# Editing a nanobody against a GCN5 family acetyltransferase

The surface covered by the nanobody spanned helices, strands and loops of a GCN5 family acetyltransferase from Cyanophyceae. It combined a patch of aliphatic and aromatic side chains with acidic, basic and polar neighbors.

Target sequence: MQLRQANIDDIDFILSQERRDEYATFITLWSRDEHNKNITNPDKRYFIIENESGQPSGYVILSGLQSLNRSIELTRIVVTKPGSGYGKRVLPILIKMIFDEYKAHRLWLDVFEHNQRARYVYQTCGFKEEGVLREAVKQGDNYSSLVIMSILESEYYTANT

Starting nanobody: QVQLQESGGGLVQAGGSLRLSCAASGSSFPFYALGWYRQAPGKEREFVAAINPGGNTRYADSVKGRFTISRDNAKNTVYLQMNSLKPEDTAVYYCAVYLEGPLIDVYWGQGTQVTVSS

In silico complex, binder last:
Amino acid sequence: MQLRQANIDDIDFILSQERRDEYATFITLWSRDEHNKNITNPDKRYFIIENESGQPSGYVILSGLQSLNRSIELTRIVVTKPGSGYGKRVLPILIKMIFDEYKAHRLWLDVFEHNQRARYVYQTCGFKEEGVLREAVKQGDNYSSLVIMSILESEYYTANT
Amino acid sequence: QVQLQESGGGLVQAGGSLRLSCAASGSSFPFYALGWYRQAPGKEREFVAAINPGGNTRYADSVKGRFTISRDNAKNTVYLQMNSLKPEDTAVYYCAVYLEGPLIDVYWGQGTQVTVSS
Repeated sequence: MQLRQANIDDIDFILSQERRDEYATFITLWSRDEHNKNITNPDKRYFIIENESGQPSGYVILSGLQSLNRSIELTRIVVTKPGSGYGKRVLPILIKMIFDEYKAHRLWLDVFEHNQRARYVYQTCGFKEEGVLREAVKQGDNYSSLVIMSILESEYYTANT
Repeated sequence: QVQLQESGGGLVQAGGSLRLSCAASGSSFPFYALGWYRQAPGKEREFVAAINPGGNTRYADSVKGRFTISRDNAKNTVYLQMNSLKPEDTAVYYCAVYLEGPLIDVYWGQGTQVTVSS
């Protein structure tokens, strides 16, 4: 599989993936206009995930490409076949690109504190938990905390020597 | 570290009903978005139903009106009530929890077999 930089012609595919019935109960939907603005925003970068046959198999959004702190956020990864292992396979490829090509100092994400499976997945990819935004998100009648996780440049290159 | 355990599968005649259960471990169950998927022999795993923490539901078109997903947060359990079963509903049914971002993905249970005889 590989990552190809997306362009405006890919937005129909992106919209189709995030509007799937299985995601409709939890994914924050962006309009076509919002995606059009984001894909042309120099602080953001969209990628299409392509399988070995070159077919679209998901998409990625990064933010913070213009950060003077060289701090890039992993904003979203969506795969066409959830639970196929494809999402976990994309993470190492993306991490390598972010440090080797985009020269990031820091790659970071947030994740719900309760989501132990997601936290485990990110930990196996080298993310370390660095802090908690206490009760930052209202979900129904409950408040959820977000865990901030990151990989530093030095940690990436030490692990890959 | 959520553990998912499906139960309630079996053999049933066409037109019959089954109720699947999935017990989830941990105190975070009320916060999970949960779902059911199925895989027939030789086919890819497909979406069946999902339910979010607020109780909002979504269904695949092939099961709308016949299947109902529900949750009981006191029992850490999600259910799939399957009515008017057809031979084409024969599959292994998997309970799922969603990763919810930034990676949008799913983690499965072991599955339970449902067989609908004609």

Residues were numbered sequentially along each chain, not by an antibody scheme. The binder's CDR3 lay against target F26, I77 and Y122, CDR1 met target H114, and CDR2 met target A24 and T25. All structures and changes in binding were computed, and none was measured. Each mutant was built on the working design, the best sequence up to that point.

## E100F/L103Y

In CDR3, E100 rested on target F26, while L103 touched target I77, G87 and Y122. Under E100F/L103Y, predicted binding was worse, and the pair was dropped. No reliable pose emerged. The rings may have crowded the interface, but their effects could not be separated.

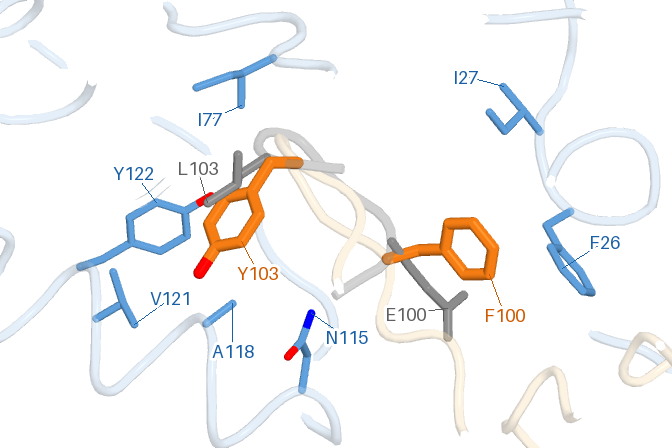
E100F/L103Y near target F26, I77 and Y122, with old side chains gray, new ones orange and target residues blue. Each close-up shows one of several predicted models, with close polar atoms joined by dashes; a bond that most other predictions lack is treated as absent in the text.

## P102Q

CDR3 residue P102 sat against target L74, L109 and Y122 and made a backbone-to-backbone hydrogen bond with target I77. Computed binding after P102Q was far worse than that of the working design. The mutant could not be placed with confidence; a flexible, polar side chain probably suited this hydrophobic patch poorly.

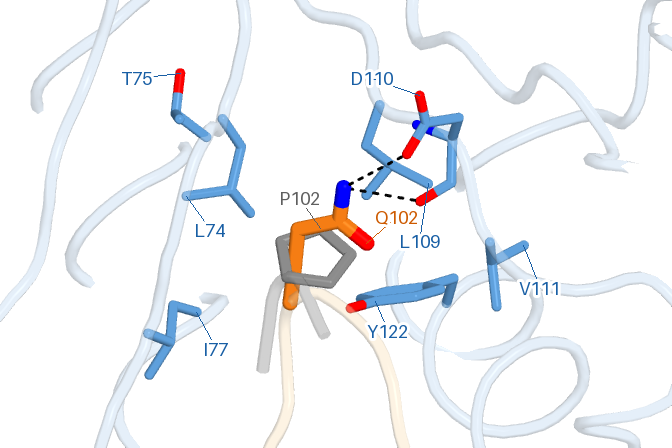
P102Q among target L74, I77, L109 and Y122.

## R58K

R58 lay against target A24 and T25. The CDR2 edit R58K was predicted to strengthen binding and entered the working design. K58 touched target D21 and A24 and formed a salt bridge with D21. Elsewhere, binder S28 and Y37 gained hydrogen bonds to the target's H114 backbone and E22, respectively, and binder Y32 reached target N115. Since the charge was unchanged, lysine likely positioned it better.

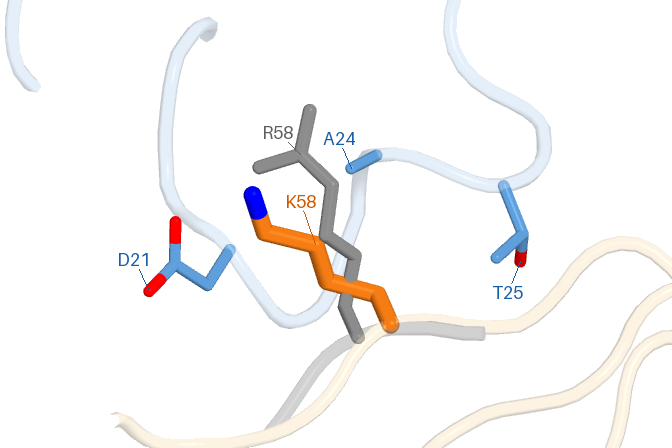
R58K beside target D21, A24 and T25.

## P102W

Tryptophan replaced the proline nestled against target L74, L109 and Y122. With the working design as the baseline, P102W sharply lowered predicted affinity, and no dependable pose was found. As both a polar and an aromatic replacement had lost, the site seemed to need proline's compact shape or rigid backbone.

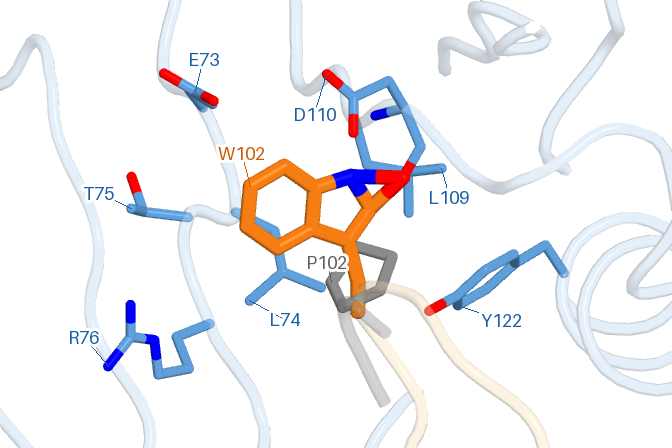
P102W near target L74, R76, L109 and Y122.

## N56Y/E100D

N56 in CDR2 only grazed target T25, and E100 touched target F26 and F112. Judged against the working design, the N56Y/E100D mutant's modelled hold was far looser. Its placement was uncertain, so neither the shorter acid nor the added ring could be singled out.

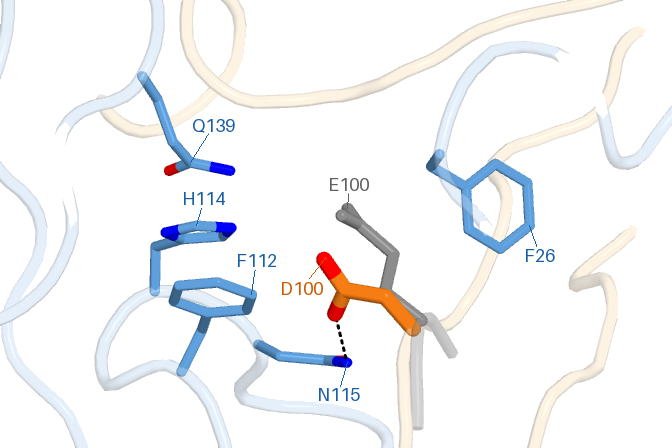
E100D near target F26, F112 and Q139.

## S28T/I104F

S28 in CDR1 hydrogen-bonded to the backbone of target H114, and I104 in CDR3 lay among target Y23, F26, I27 and V78. Under S28T/I104F, binding was expected to be worse.

T28 kept serine's contacts. F104 kept isoleucine's, adding contact with target R76 and a backbone hydrogen bond to target Y23. However, binder Y37 and Y98 lost hydrogen bonds to target E22, and binder N52 no longer rested on target T25. The larger ring may have shifted the binder, although neither edit was tested alone.

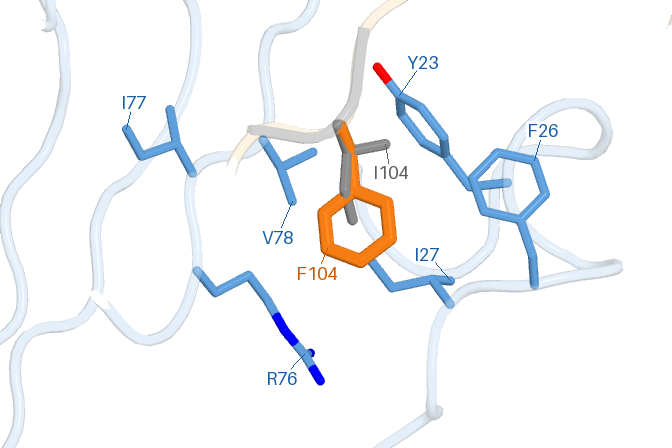
I104F among target Y23, F26, I27, R76 and V78.

## S28H

Histidine replaced the serine that touched target H114 and bonded to its backbone. Predicted binding after S28H was on par with that of the working design, which retained serine. H28 still touched H114 without the hydrogen bond, and binder Y32 left target N115, suggesting that those interactions contributed little.

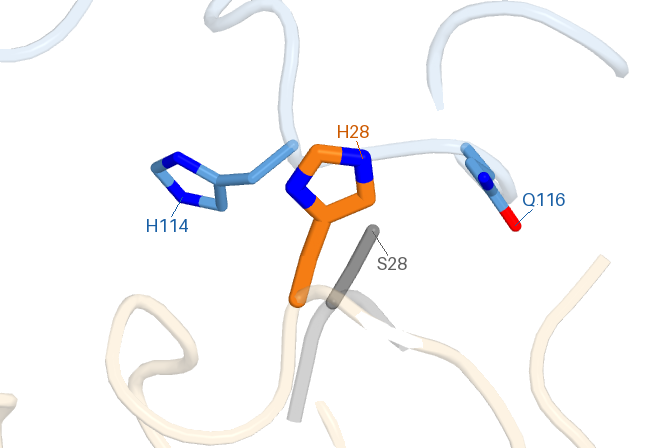
S28H beside target H114 and Q116.

## E100R/V106R

E100 leaned on target F26 and F112, and V106 on target P82. The CDR3 edits E100R/V106R greatly weakened computed binding and left no trustworthy pose. Added positive charge may have been unwelcome on a surface bearing target R76, K81 and R117, but either edit could have been responsible.

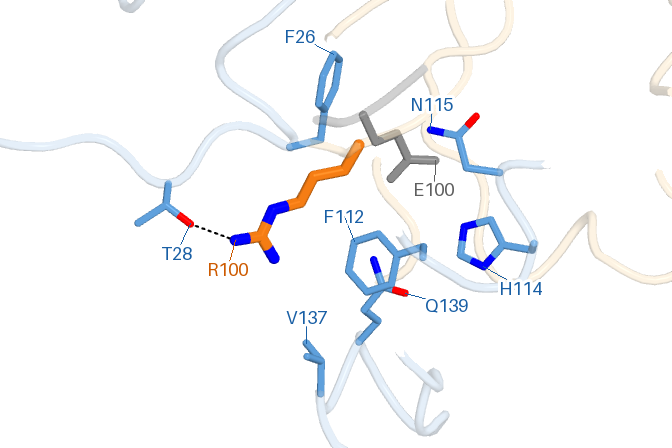
E100R near target F26, F112 and Q139.

## E100Q

This edit neutralized the glutamate lying against target F26 and F112 while preserving its length. Relative to the working design, E100Q kept predicted affinity near baseline and was not adopted. Q100 held both aromatic contacts. Binder F31 gained contact with target N142, while hydrogen bonds from binder S28 and F31 to target H114 disappeared. The negative charge at position 100 appeared dispensable.

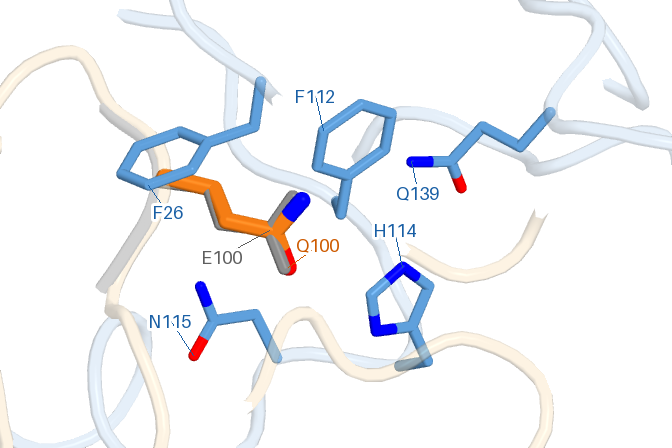
E100Q near target F26, F112 and H114.

## L103D

L103 fitted against target I77, G87 and Y122, its backbone bonding to Y122. Judged against the working design, the L103D mutant's predicted hold was far looser. No convincing complex was obtained. Burying a carboxylate in this largely nonpolar spot would probably have stripped away its water with little in return.

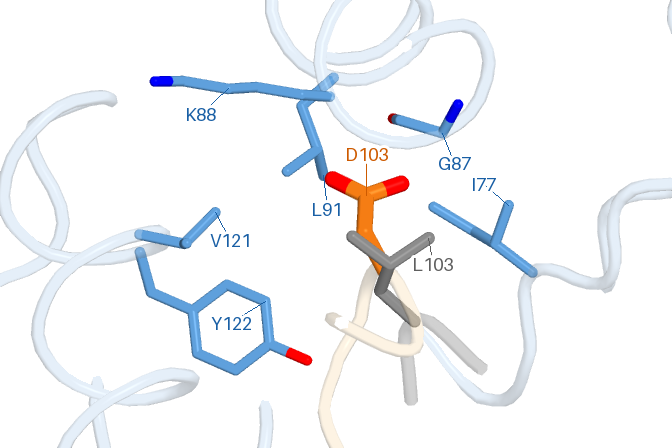
L103D overlaid on the earlier design's pose, near target I77, G87, L91 and Y122.

## L99V/E100N

In CDR3, L99 touched target R117 and A118, and E100 touched target F26 and F112. Under L99V/E100N, modelled binding was far worse. Both side chains became shorter, but without a reliable pose the cause remained unclear.

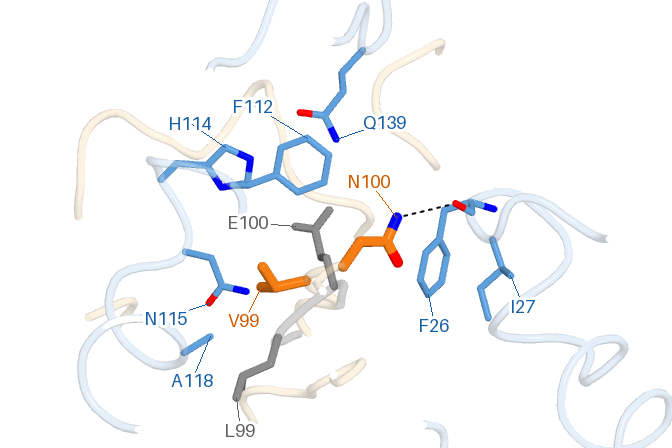
L99V/E100N near target F26, F112, N115 and A118.

## L99D

Aspartate replaced the leucine resting on target R117 and A118. Predicted binding after L99D was better than that of the working design, so the edit was carried forward with R58K. D99 hydrogen-bonded to target N115. Binder Y32 took over from S28 in bonding to the backbone of target H114, while binder Y98 lost its bond to the backbone of target E22. An acid plausibly suited the neighboring amide and arginine better than leucine had.

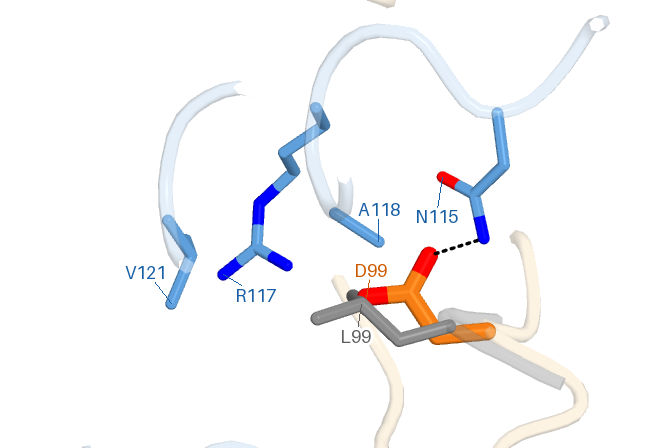
L99D beside target N115, R117 and A118.

## A33N/Y98F

A33 in CDR1 touched target F26, and Y98 in CDR3 touched target E22 and F26. The paired edits A33N/Y98F strengthened predicted binding, and both joined the working design. N33 and F98 kept the same partners, while binder Y32 lost its contact and hydrogen bond with target H114. These contacts did not explain the gain, and neither edit could be credited alone.

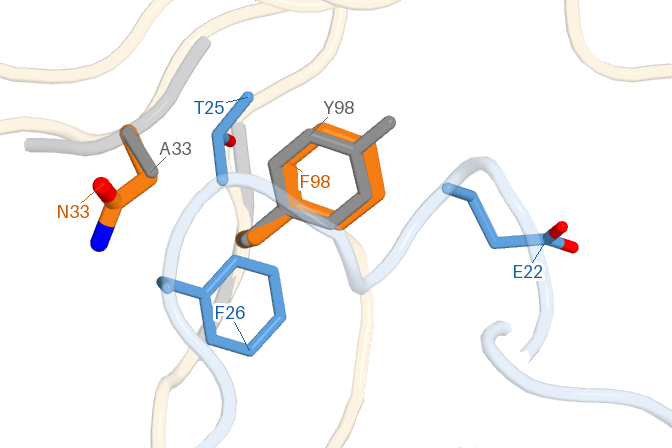
A33N/Y98F near target E22, T25 and F26.

## P30T

P30 in CDR1 just brushed target N142. With the working design as the baseline, P30T lowered computed affinity. T30 found no lasting partner. Binder E100 lost a hydrogen bond to target Q139, although binder Y32 regained target H114. Proline may have helped indirectly by holding CDR1 in shape.

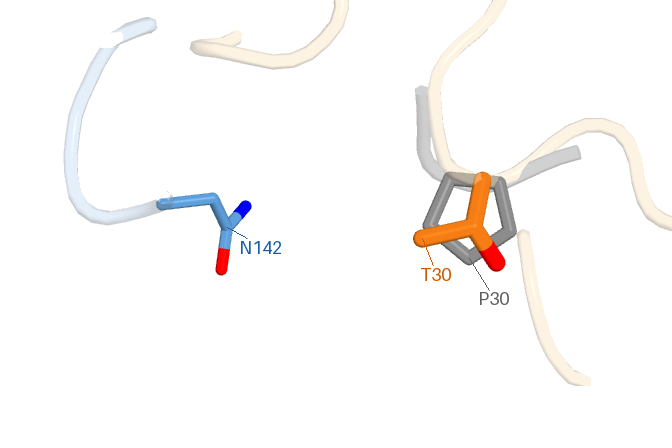
P30T near target N142.

## D99I

In the working design, D99 now formed a salt bridge with target R117. Judged against that design, the D99I mutant's expected hold was far looser. I99 rested on target N115 but could not pair with the arginine. Despite some new contacts elsewhere, binder E44 lost its salt bridge with target K81, and binder P102 and I104 left target Y122 and I27, respectively. As with the change from leucine, the result suggested a preference for an acid over a hydrocarbon here.

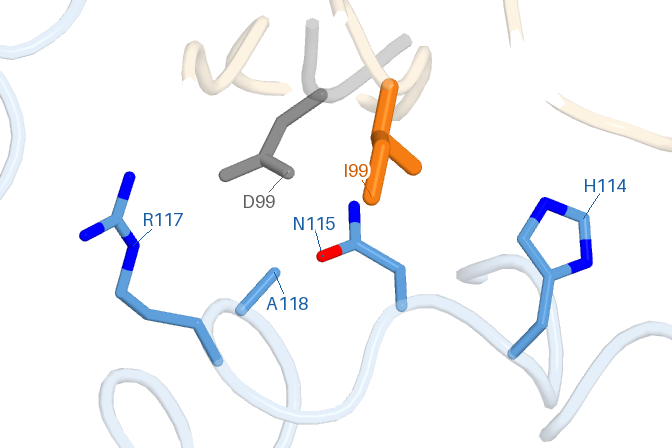
D99I beside target N115, R117 and A118.

## F31Y/L103A

F31 in CDR1 touched target H114 and N142, and L103 touched target I77, G87 and Y122. Under F31Y/L103A, predicted binding was worse. Y31 kept only H114, A103 no longer reached G87, and the bridge between binder D99 and target R117 was lost. Alanine may have underfilled its site, though the tyrosine could also have contributed.

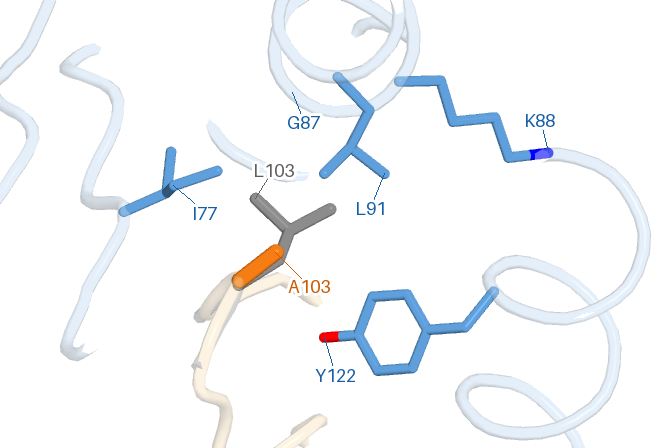
L103A among target I77, G87, L91 and Y122.

## The final design and what the target favored

The best design overall carried A33N/R58K/Y98F/L99D. It was predicted to bind far better than the starting nanobody, with moderate confidence in the modelled interface.

Final sequence: QVQLQESGGGLVQAGGSLRLSCAASGSSFPFYNLGWYRQAPGKEREFVAAINPGGNTKYADSVKGRFTISRDNAKNTVYLQMNSLKPEDTAVYYCAVFDEGPLIDVYWGQGTQVTVSS

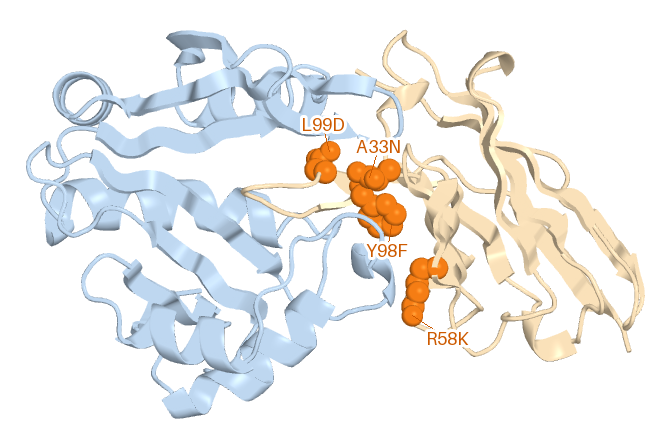
The final complex, with the target pale blue, the binder pale orange and the side chains of A33N/R58K/Y98F/L99D as orange spheres.

The predictions favored a hydrophobic CDR3 core: compact P102 against target L74, L109 and Y122, aliphatic L103 against target I77 and G87, and I104 against target Y23, F26 and V78, with the loop's backbone bonded to target I77. Around this core they favored complementary charges, with binder K58 facing target D21 and binder D99 facing target R117. Binder E44 paired with target K81 but was never edited.

Binder position 100 accepted glutamate or glutamine, position 28 accepted serine or histidine, and N33 and F98 were favored as a pair beside target F26. The predictions argued against replacing binder P102 or P30, putting an acid at 103, or making 99 hydrophobic again. Aromatic rings at 100, 103 or 104, shorter side chains at 100 or 103, and added arginines in CDR3 also looked unfavorable, though that evidence came only from paired edits.